A tyrosine on a loop of the target, a YdhG-like domain-containing protein from Streptomycetaceae, meets two helices of a 64-residue minibinder. Around it lie more tyrosines, two tryptophans and several arginines. All the structures and binding outcomes here are computed, not measured.

Target: MDRVQEYIDAIPPGHRPLFDRVSGLILKEFPQVSVALSYGMPTYRVGKRRLYIGVWWHGVSIYGWGTDRDGGFSARHPTLISGKATIRLRSMDMAAVTDDELRALIRAALTA

Starting binder: QEPKRKFSPAQKLALRRIRKRGVDVDDDFLYNFFKSENIDKMSESEIKTSVKKFAEDFKEFFDQ

In silico complex, binder last:
Amino acid sequence: MDRVQEYIDAIPPGHRPLFDRVSGLILKEFPQVSVALSYGMPTYRVGKRRLYIGVWWHGVSIYGWGTDRDGGFSARHPTLISGKATIRLRSMDMAAVTDDELRALIRAALTA
Amino acid sequence: QEPKRKFSPAQKLALRRIRKRGVDVDDDFLYNFFKSENIDKMSESEIKTSVKKFAEDFKEFFDQ
């Protein structure tokens, strides 16, 4: 059994669509991305760059980005930023954040 | 529905050591990490090593 697939299968139904949206966009932008568990969560690696996607009680959190490597995401959505290092997406945020914004974040974070 | 997050004594030790090294990730991340690593089954020496490794990875991959 794939450890990443075990994690995904255990995602609560209320958060699964949000996770699938983020994961799907990463896989679309980088079809050959390497996916494994790191620190207990799905981690998407391209070269030396990584995005960590954790599914928590509130929804989905994204790690591994920086304010100069997020395609302007934190500037456009300051209320979705927690601390210095976390983007927090809740199910209610799905409509307020566009696929193009997520793609820009993903591209900026995973491009060398 | 917001779960009360409880860190065990071993996890609290790991948390203090991580924060002392300047790592600034949220408690949700750390709670998940500690459970996945089975921190509760580690000796203090093993926790110290695991925390050091994580802090080094954090500096390289998260705090850019």

That tyrosine is the target's Tyr39, and the binder surrounds it with Phe29 and Phe33 from helix 2 and Phe54, Asp57 and Phe62 from helix 3. Each round makes substitutions in the best binder so far, called the reference.

## Round 1: Glu2 and Asp28

The binder's Glu2, in the opening loop, rests on target Trp57, while its Asp28, in helix 2, touches Trp56 and hydrogen-bonds to Trp57. Up, down or flat: where does binding go after E2M/D28I?

Prediction: Down.

The variant cannot be placed reliably. Polar residues may suit the edges of these tryptophans, but the two effects cannot be separated.

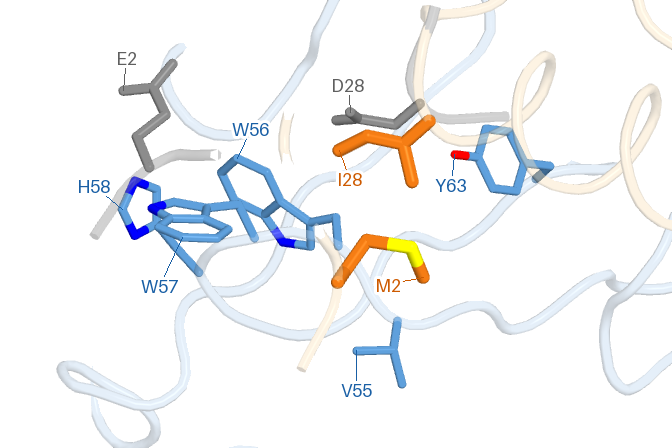
E2M and D28I near target Trp56 and Trp57, with old side chains gray, new ones orange and target residues blue. The close-ups each come from a single predicted structure, whose polar contacts are dashed; the text counts only contacts that most of the models share.

## Round 2: Asp24 and Asp57

The binder's loop residue Asp24 grazes target Lys84 and Ala85, and its Asp57 hydrogen-bonds to Tyr39. With D24E/D57K, would the complex be more or less stable?

Prediction: Less stable.

Glu24 forms a salt bridge with Lys84, but Lys57 touches Tyr39 without the hydrogen bond. The binder shifts, and Phe58 and Phe61 replace Phe54 and Phe62 against Tyr39. This rearrangement probably outweighs the new bridge.

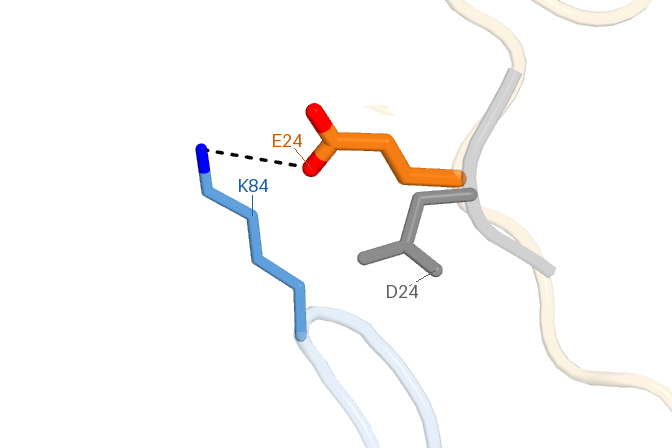
D24E beside target Lys84.

## Round 3: Asn32

In helix 2, the binder's Asn32 hydrogen-bonds to the backbone of target Tyr39 and Gly40 and leans on Trp56. How should N32S rank against the reference in binding?

Prediction: Far above it, so N32S is carried forward.

Ser32 keeps the Tyr39 bond and the Trp56 contact. Binder Phe33 gains a backbone-to-backbone hydrogen bond with Tyr39, and Glu2 a salt bridge with target Arg88, although Asp28 loses its bond to Trp57. The shorter side chain probably lets the two backbones approach.

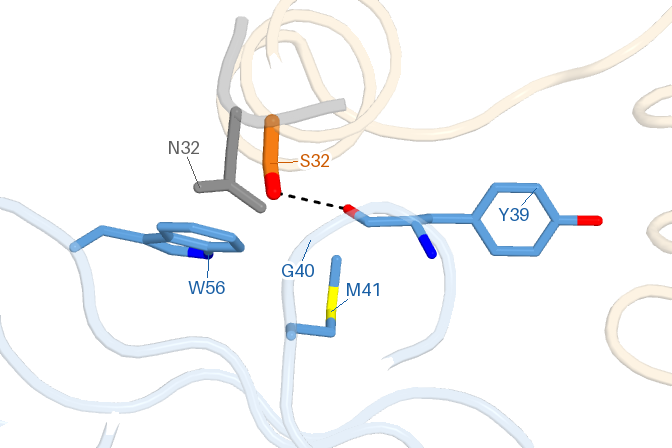
N32S among target Tyr39, Gly40, Met41 and Trp56.

## Round 4: Phe62

The binder's Phe62 now lies against target Tyr52 and Tyr63. Compare F62M with the reference: which binds more tightly?

Prediction: Neither; they look equivalent, and Phe62 stays.

Met62 touches target Gly64 and Ala85 instead, and binder Asp57 pairs with target Arg50. One set of contacts seems to compensate for the other.

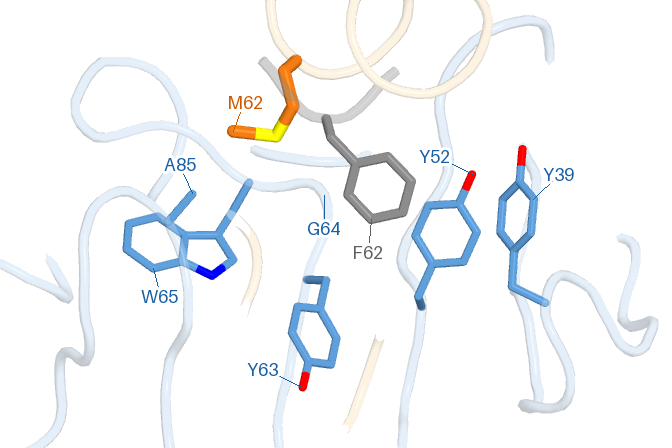
F62M with target Tyr52, Tyr63, Gly64 and Ala85.

## Round 5: Asp28, Phe54 and Gln64

On the binder, Asp28 touches target Trp56, Phe54 touches Tyr39, and the terminal Gln64 brushes Arg49 and Arg69. Does D28L/F54G/Q64K do anything to binding?

Prediction: Yes, it weakens it greatly.

No dependable arrangement emerges. Glycine removes a ring and may loosen helix 3, and lysine brings positive charge toward arginines, but neither is tested alone.

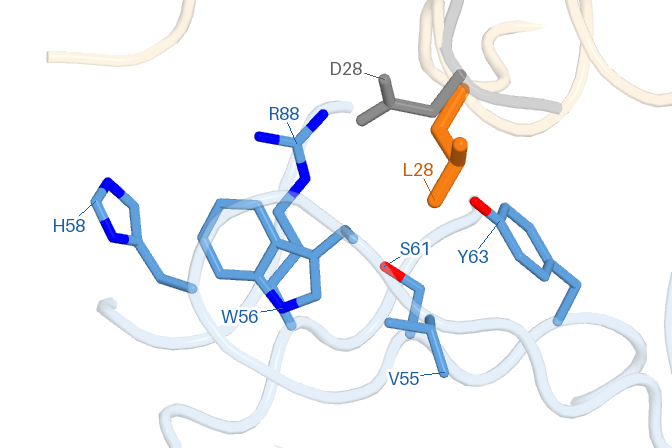
D28L with target Trp56, His58, Tyr63 and Arg88.

## Round 6: Ser32

The binder's Ser32 hydrogen-bonds to the backbone of target Tyr39 and touches Trp56. Is binding up, down or flat after S32V?

Prediction: Far down.

Val32 contacts target Gly40 and Trp56 but has no hydroxyl to offer, and binder Phe33 also loses its backbone bond to Tyr39. Since asparagine trails serine too, this position apparently needs both small size and hydrogen bonding.

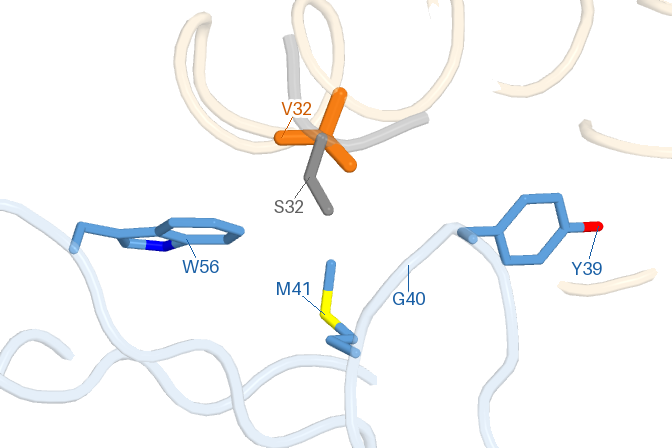
S32V among target Tyr39, Gly40 and Trp56.

## Round 7: Pro3 and Asp26

In the binder's loops, Pro3 rests on target Trp57, and Asp26 touches and hydrogen-bonds to target Tyr63. Would P3M/D26M make the complex more or less stable?

Prediction: Much less stable.

The binder's placement becomes uncertain. Losing proline's rigidity, aspartate's hydrogen bond or both could be responsible.

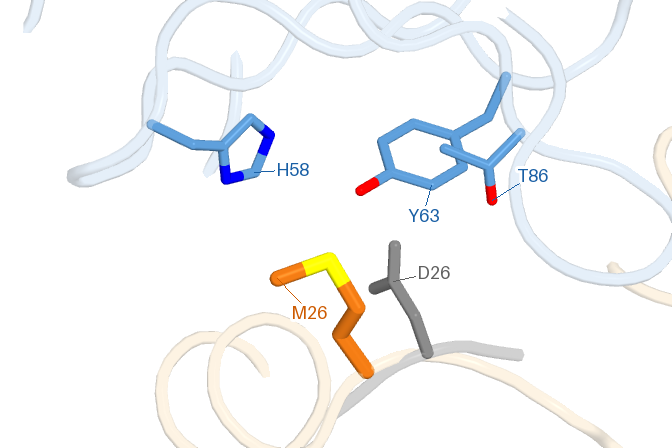
D26M near target His58, Tyr63 and Thr86.

## Round 8: Asp28

The binder's Asp28 sits against target Trp56. Where should D28L alone rank in binding?

Prediction: Below the reference.

Leu28 reaches both Trp56 and Trp57, and binder Asp57 gains a salt bridge with target Arg50, so the contacts do not explain the decline. The steeper fall in round 5 suggests that F54G, Q64K or both did further harm there.

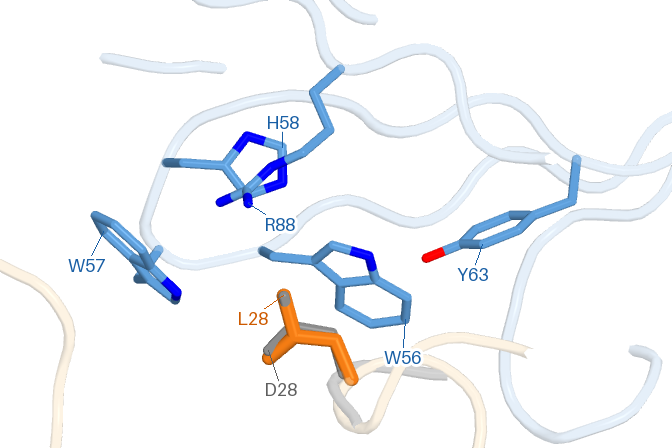
D28L beside target Trp56 and Trp57.

## Round 9: Gln1 and Asp26

The binder's Gln1 only skims target Trp57, while its Asp26 bonds to Tyr63. Which binds more tightly, Q1V/D26L or the reference?

Prediction: The reference does, by far.

The variant finds no convincing position. Leucine resembles aspartate in shape but cannot make its side-chain hydrogen bond, a plausible cause, though Q1V may contribute.

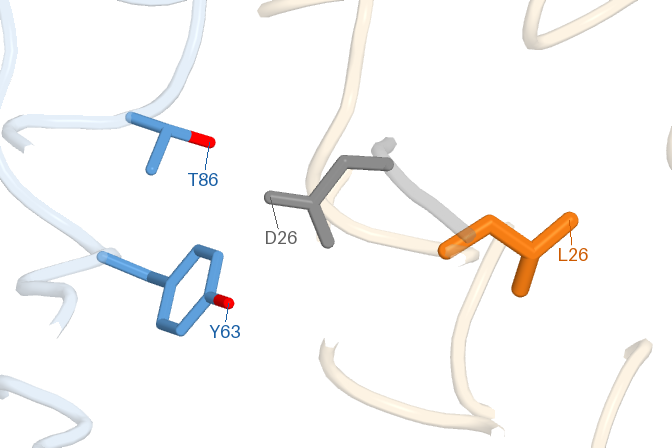
D26L near target Tyr63 and Thr86.

## Round 10: Asp26, Asp28 and Phe29

The binder's Phe29 nestles among target Tyr39, Met41, Tyr52 and Tyr63, with its neighbours Asp26 on Tyr63 and Asp28 on Trp56. Does D26L/D28G/F29E affect binding at all?

Prediction: Yes, it weakens it severely.

The modelled complex is unreliable. Burying a charge among those rings is probably costly, but both aspartates are lost at the same time.

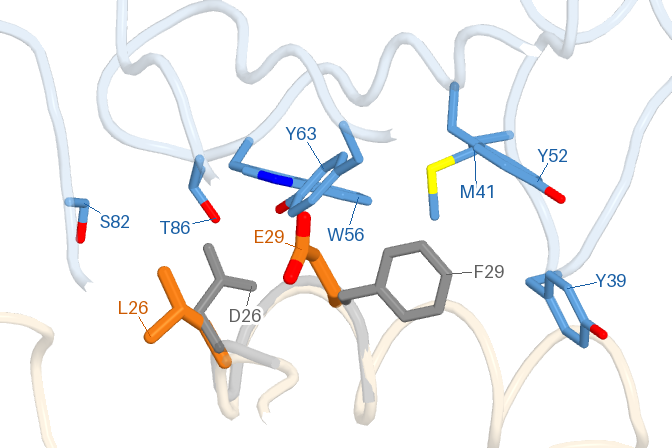
F29E and D26L, laid onto the earlier design's pose, with target Tyr39, Met41, Tyr52 and Tyr63.

## Round 11: Ser32, Phe62 and Gln64

On the binder, Ser32 bonds to target Tyr39, Phe62 touches Tyr52 and Tyr63, and Gln64 grazes Arg49 and Arg69. Up, down or flat: binding after S32V/F62I/Q64E?

Prediction: Far down.

Glu64 gains a salt bridge with Arg49, but Ile62 makes no lasting contact, and the bonds from binder positions 32 and 33 to the Tyr39 backbone vanish. Round 6 suggests that valine alone could account for the fall.

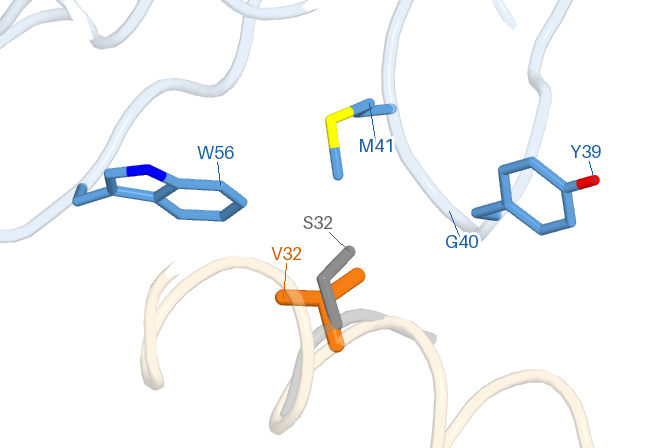
S32V with target Tyr39, Gly40 and Trp56.

## Round 12: Asp63

The binder's Asp63, at the end of helix 3, has no regular partner on the target. Would D63N leave the complex more or less stable?

Prediction: About equally stable, so Asp63 stays.

Asn63 touches target Gly66, a contact apparently too peripheral to matter.

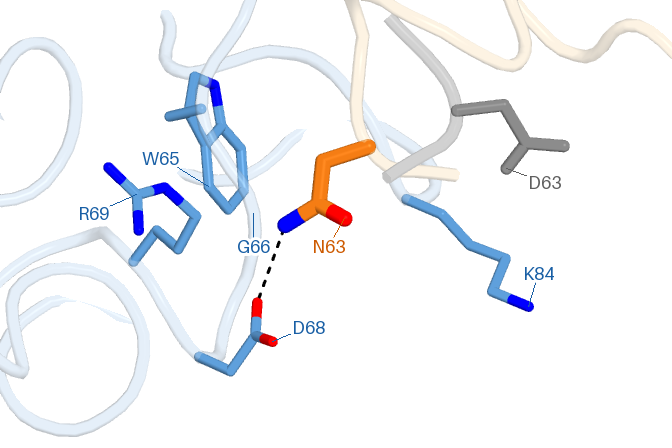
D63N near target Trp65, Gly66 and Arg69.

## Round 13: Glu2, Asp26 and Phe62

The binder's Glu2 engages target Trp57 and Arg88, its Asp26 bonds to Tyr63, and its Phe62 touches Tyr52 and Tyr63. How should E2D/D26R/F62I rank in binding?

Prediction: Below the reference.

Ile62 keeps both tyrosines, but the shorter Asp2 loses its partners. Arg26 bonds to target Ser82 instead of Tyr63 and lies against the like-charged Arg88, and binder Phe33 loses its backbone bond. Trading attraction for repulsion at Arg88 may explain part of the loss.

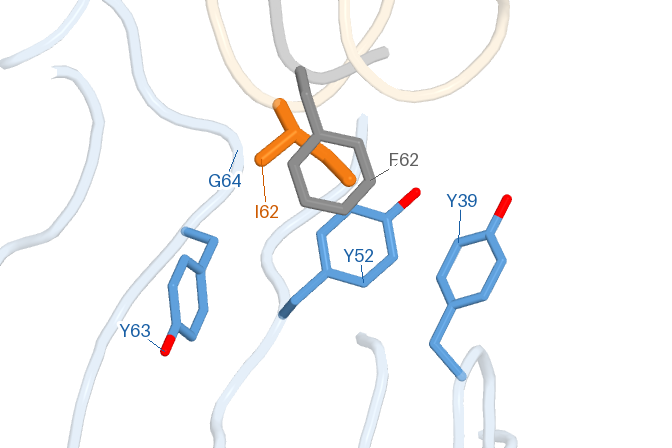
F62I with target Tyr39, Tyr52 and Tyr63.

## Round 14: Leu15, Arg19 and Gln64

The binder's Leu15 and Arg19, in helix 1, make no consistent target contact, and its Gln64 just brushes Arg49 and Arg69. Compare L15K/R19K/Q64N with the reference: which binds more tightly?

Prediction: The variant, which becomes the reference.

None of the new side chains holds the target, so direct contacts do not explain the gain. Elsewhere, binder Asp24 and Ser32 gain hydrogen bonds to the backbones of target Lys84 and Gly40 respectively, and the Asp57 backbone bonds to target Arg50. The effect may be indirect, and no single substitution can be credited.

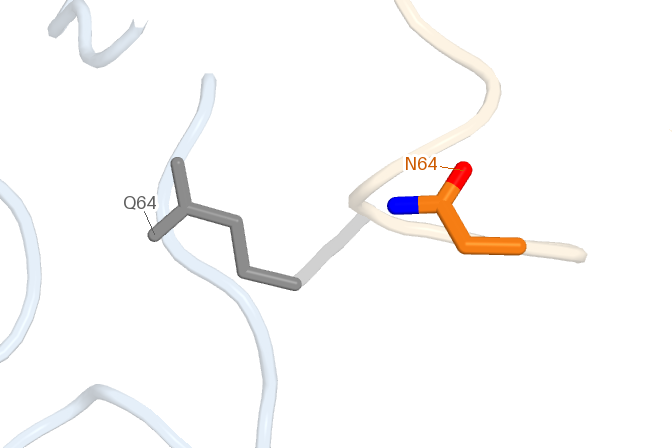
Q64N, with the old binder laid onto the new pose and no target residue close enough to draw.

## Round 15: Phe58, Phe62 and Asp63

In this reference, binder Phe58 touches target Tyr52, while Phe62 and Asp63, further along helix 3, lack steady partners. Does F58Y/F62M/D63E do anything to binding?

Prediction: Not really; it is neutral and is not kept.

Tyr58 stays on Tyr52, Met62 reaches target Gly64 and Trp65, and Glu63 remains free. Binder Ser36 leaves Tyr39 and Asp57 loses its Arg50 bond, so gains and losses may cancel.

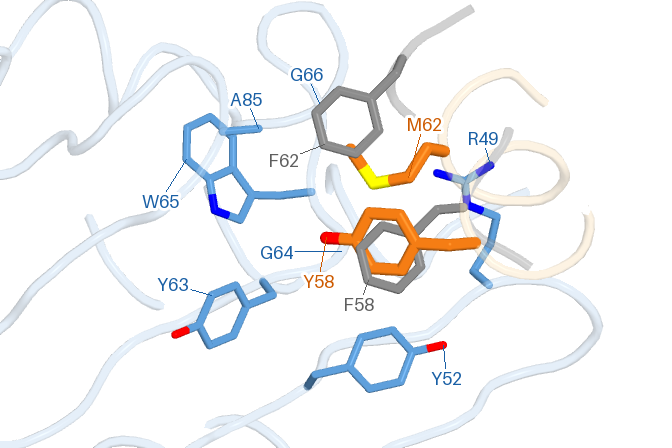
F58Y and F62M with target Tyr52, Gly64 and Trp65.

## Round 16: Phe61

The binder's Phe61, in helix 3, lies on target Gly64 and Trp65. Is binding up, down or flat after F61V?

Prediction: Flat, and the reference stands.

Val61 touches target Arg50 and Gly64, and its backbone bonds to Arg69. Binder Asn64 gains a backbone bond to target Arg49, while Asp57 loses its bond to Tyr39. A ring seems dispensable at position 61.

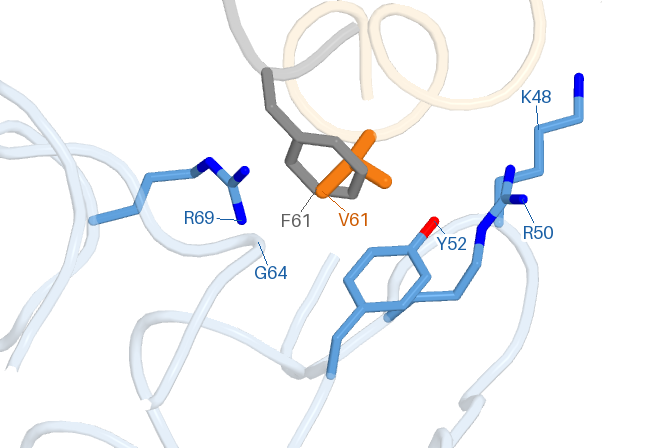
F61V near target Arg50, Gly64 and Arg69, with the old binder laid onto the new pose.

## Round 17: Phe29, Ser36 and Phe61

The binder's Phe29 contacts target Tyr39, Met41, Tyr52 and Tyr63, its Ser36 in helix 2 touches Tyr39, and its Phe61 meets Gly64 and Trp65. With F29S/S36I/F61L, would the complex be more or less stable?

Prediction: Much less stable.

No trustworthy pose results. Position 61 tolerates valine, so suspicion falls on the lost Phe29 ring, although Ile36 could also crowd Tyr39.

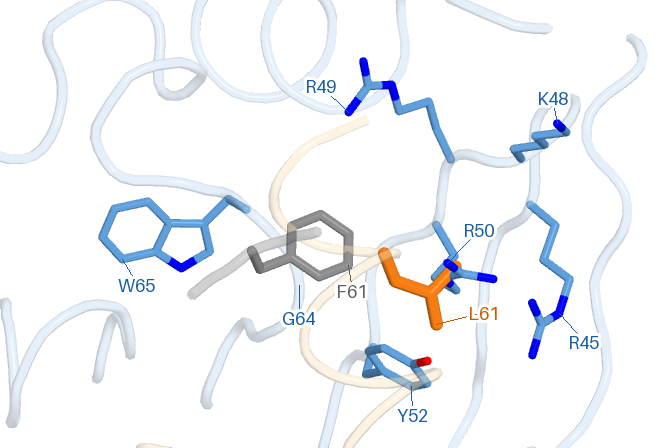
F61L, laid onto the earlier design's pose, near target Arg50, Gly64 and Trp65.

## Round 18: Gln1

The binder's first residue, Gln1, makes only glancing contact with target Trp57. How should Q1W rank in binding?

Prediction: Far below the reference.

Trp1 hardly touches Trp57 either. Meanwhile binder Glu2 loses its salt bridge with target Arg88, Pro3 leaves Trp57, and Phe61 leaves Gly64. The bulky ring probably unsettles its neighbours without replacing their contacts.

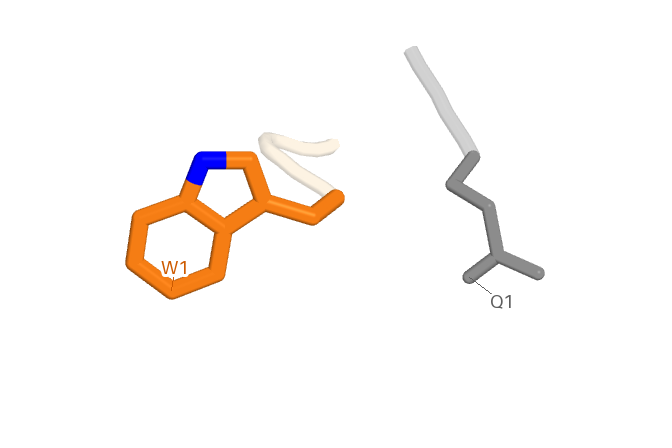
Q1W, with the old binder laid onto the new pose and no target residue near enough to show.

## Round 19: Phe61 and Phe62

The binder's Phe61 rests on target Gly64 and Trp65, while its Phe62 has no stable contact. Which binds more tightly, F61V/F62M or the reference?

Prediction: The variant, which is carried forward.

Val61 moves to target Arg50, Met62 takes over Gly64, and the backbone of binder Asn64 bonds to target Arg49, though contacts such as the Asp57 bond to Tyr39 are lost. Each substitution was neutral alone, F62M on an earlier reference, so they may cooperate, with the smaller valine letting methionine settle.

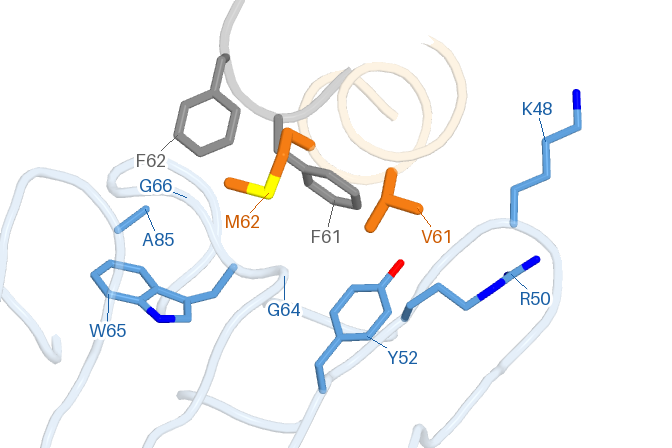
F61V and F62M near target Arg50, Gly64 and Trp65, with the old binder laid onto the new pose.

## The resulting design

The best design overall comes from round 19. It carries L15K/R19K/N32S/F61V/F62M/Q64N and is predicted to bind far better than the start, with a confidently modelled interface.

Final binder: QEPKRKFSPAQKLAKRRIKKRGVDVDDDFLYSFFKSENIDKMSESEIKTSVKKFAEDFKEVMDN

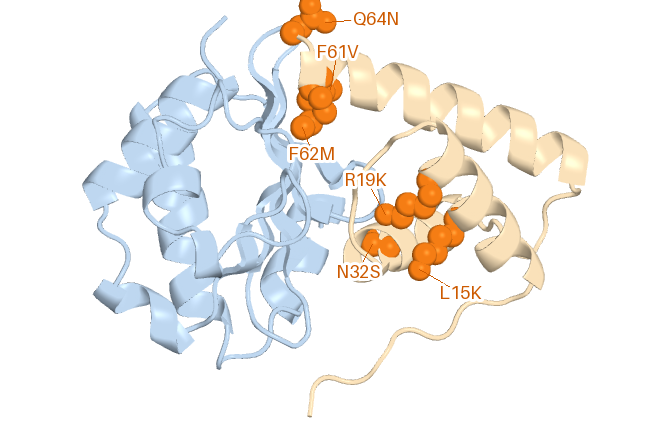
The whole final complex, with the target pale blue, the binder pale orange and side chains that differ from the start as orange spheres.

So what does this target want? The predictions favor, most clearly, a small hydrogen-bonding serine at binder position 32, where it and the Phe33 backbone engage the target's Tyr39 loop. Binder Phe29, Phe33 and Phe54 surround Tyr39 with aromatic rings, and Phe58 covers target Tyr52. Aspartate is preferred to leucine at binder position 28. Keeping Asp26 on target Tyr63, Glu2 on Arg88 and Pro3 on Trp57 also looks favorable, though these binder residues, like Phe29 and Phe54, are only ever replaced alongside others.

The end of helix 3 is more forgiving, and there the predictions favor Val61 and Met62 together. They argue against valine at binder position 32, tryptophan at position 1 and, less certainly, polar residues at 29 or hydrophobic and positive ones at 26. A new salt bridge at the rim is not predicted to make up for disturbing the contacts around the target's Tyr39.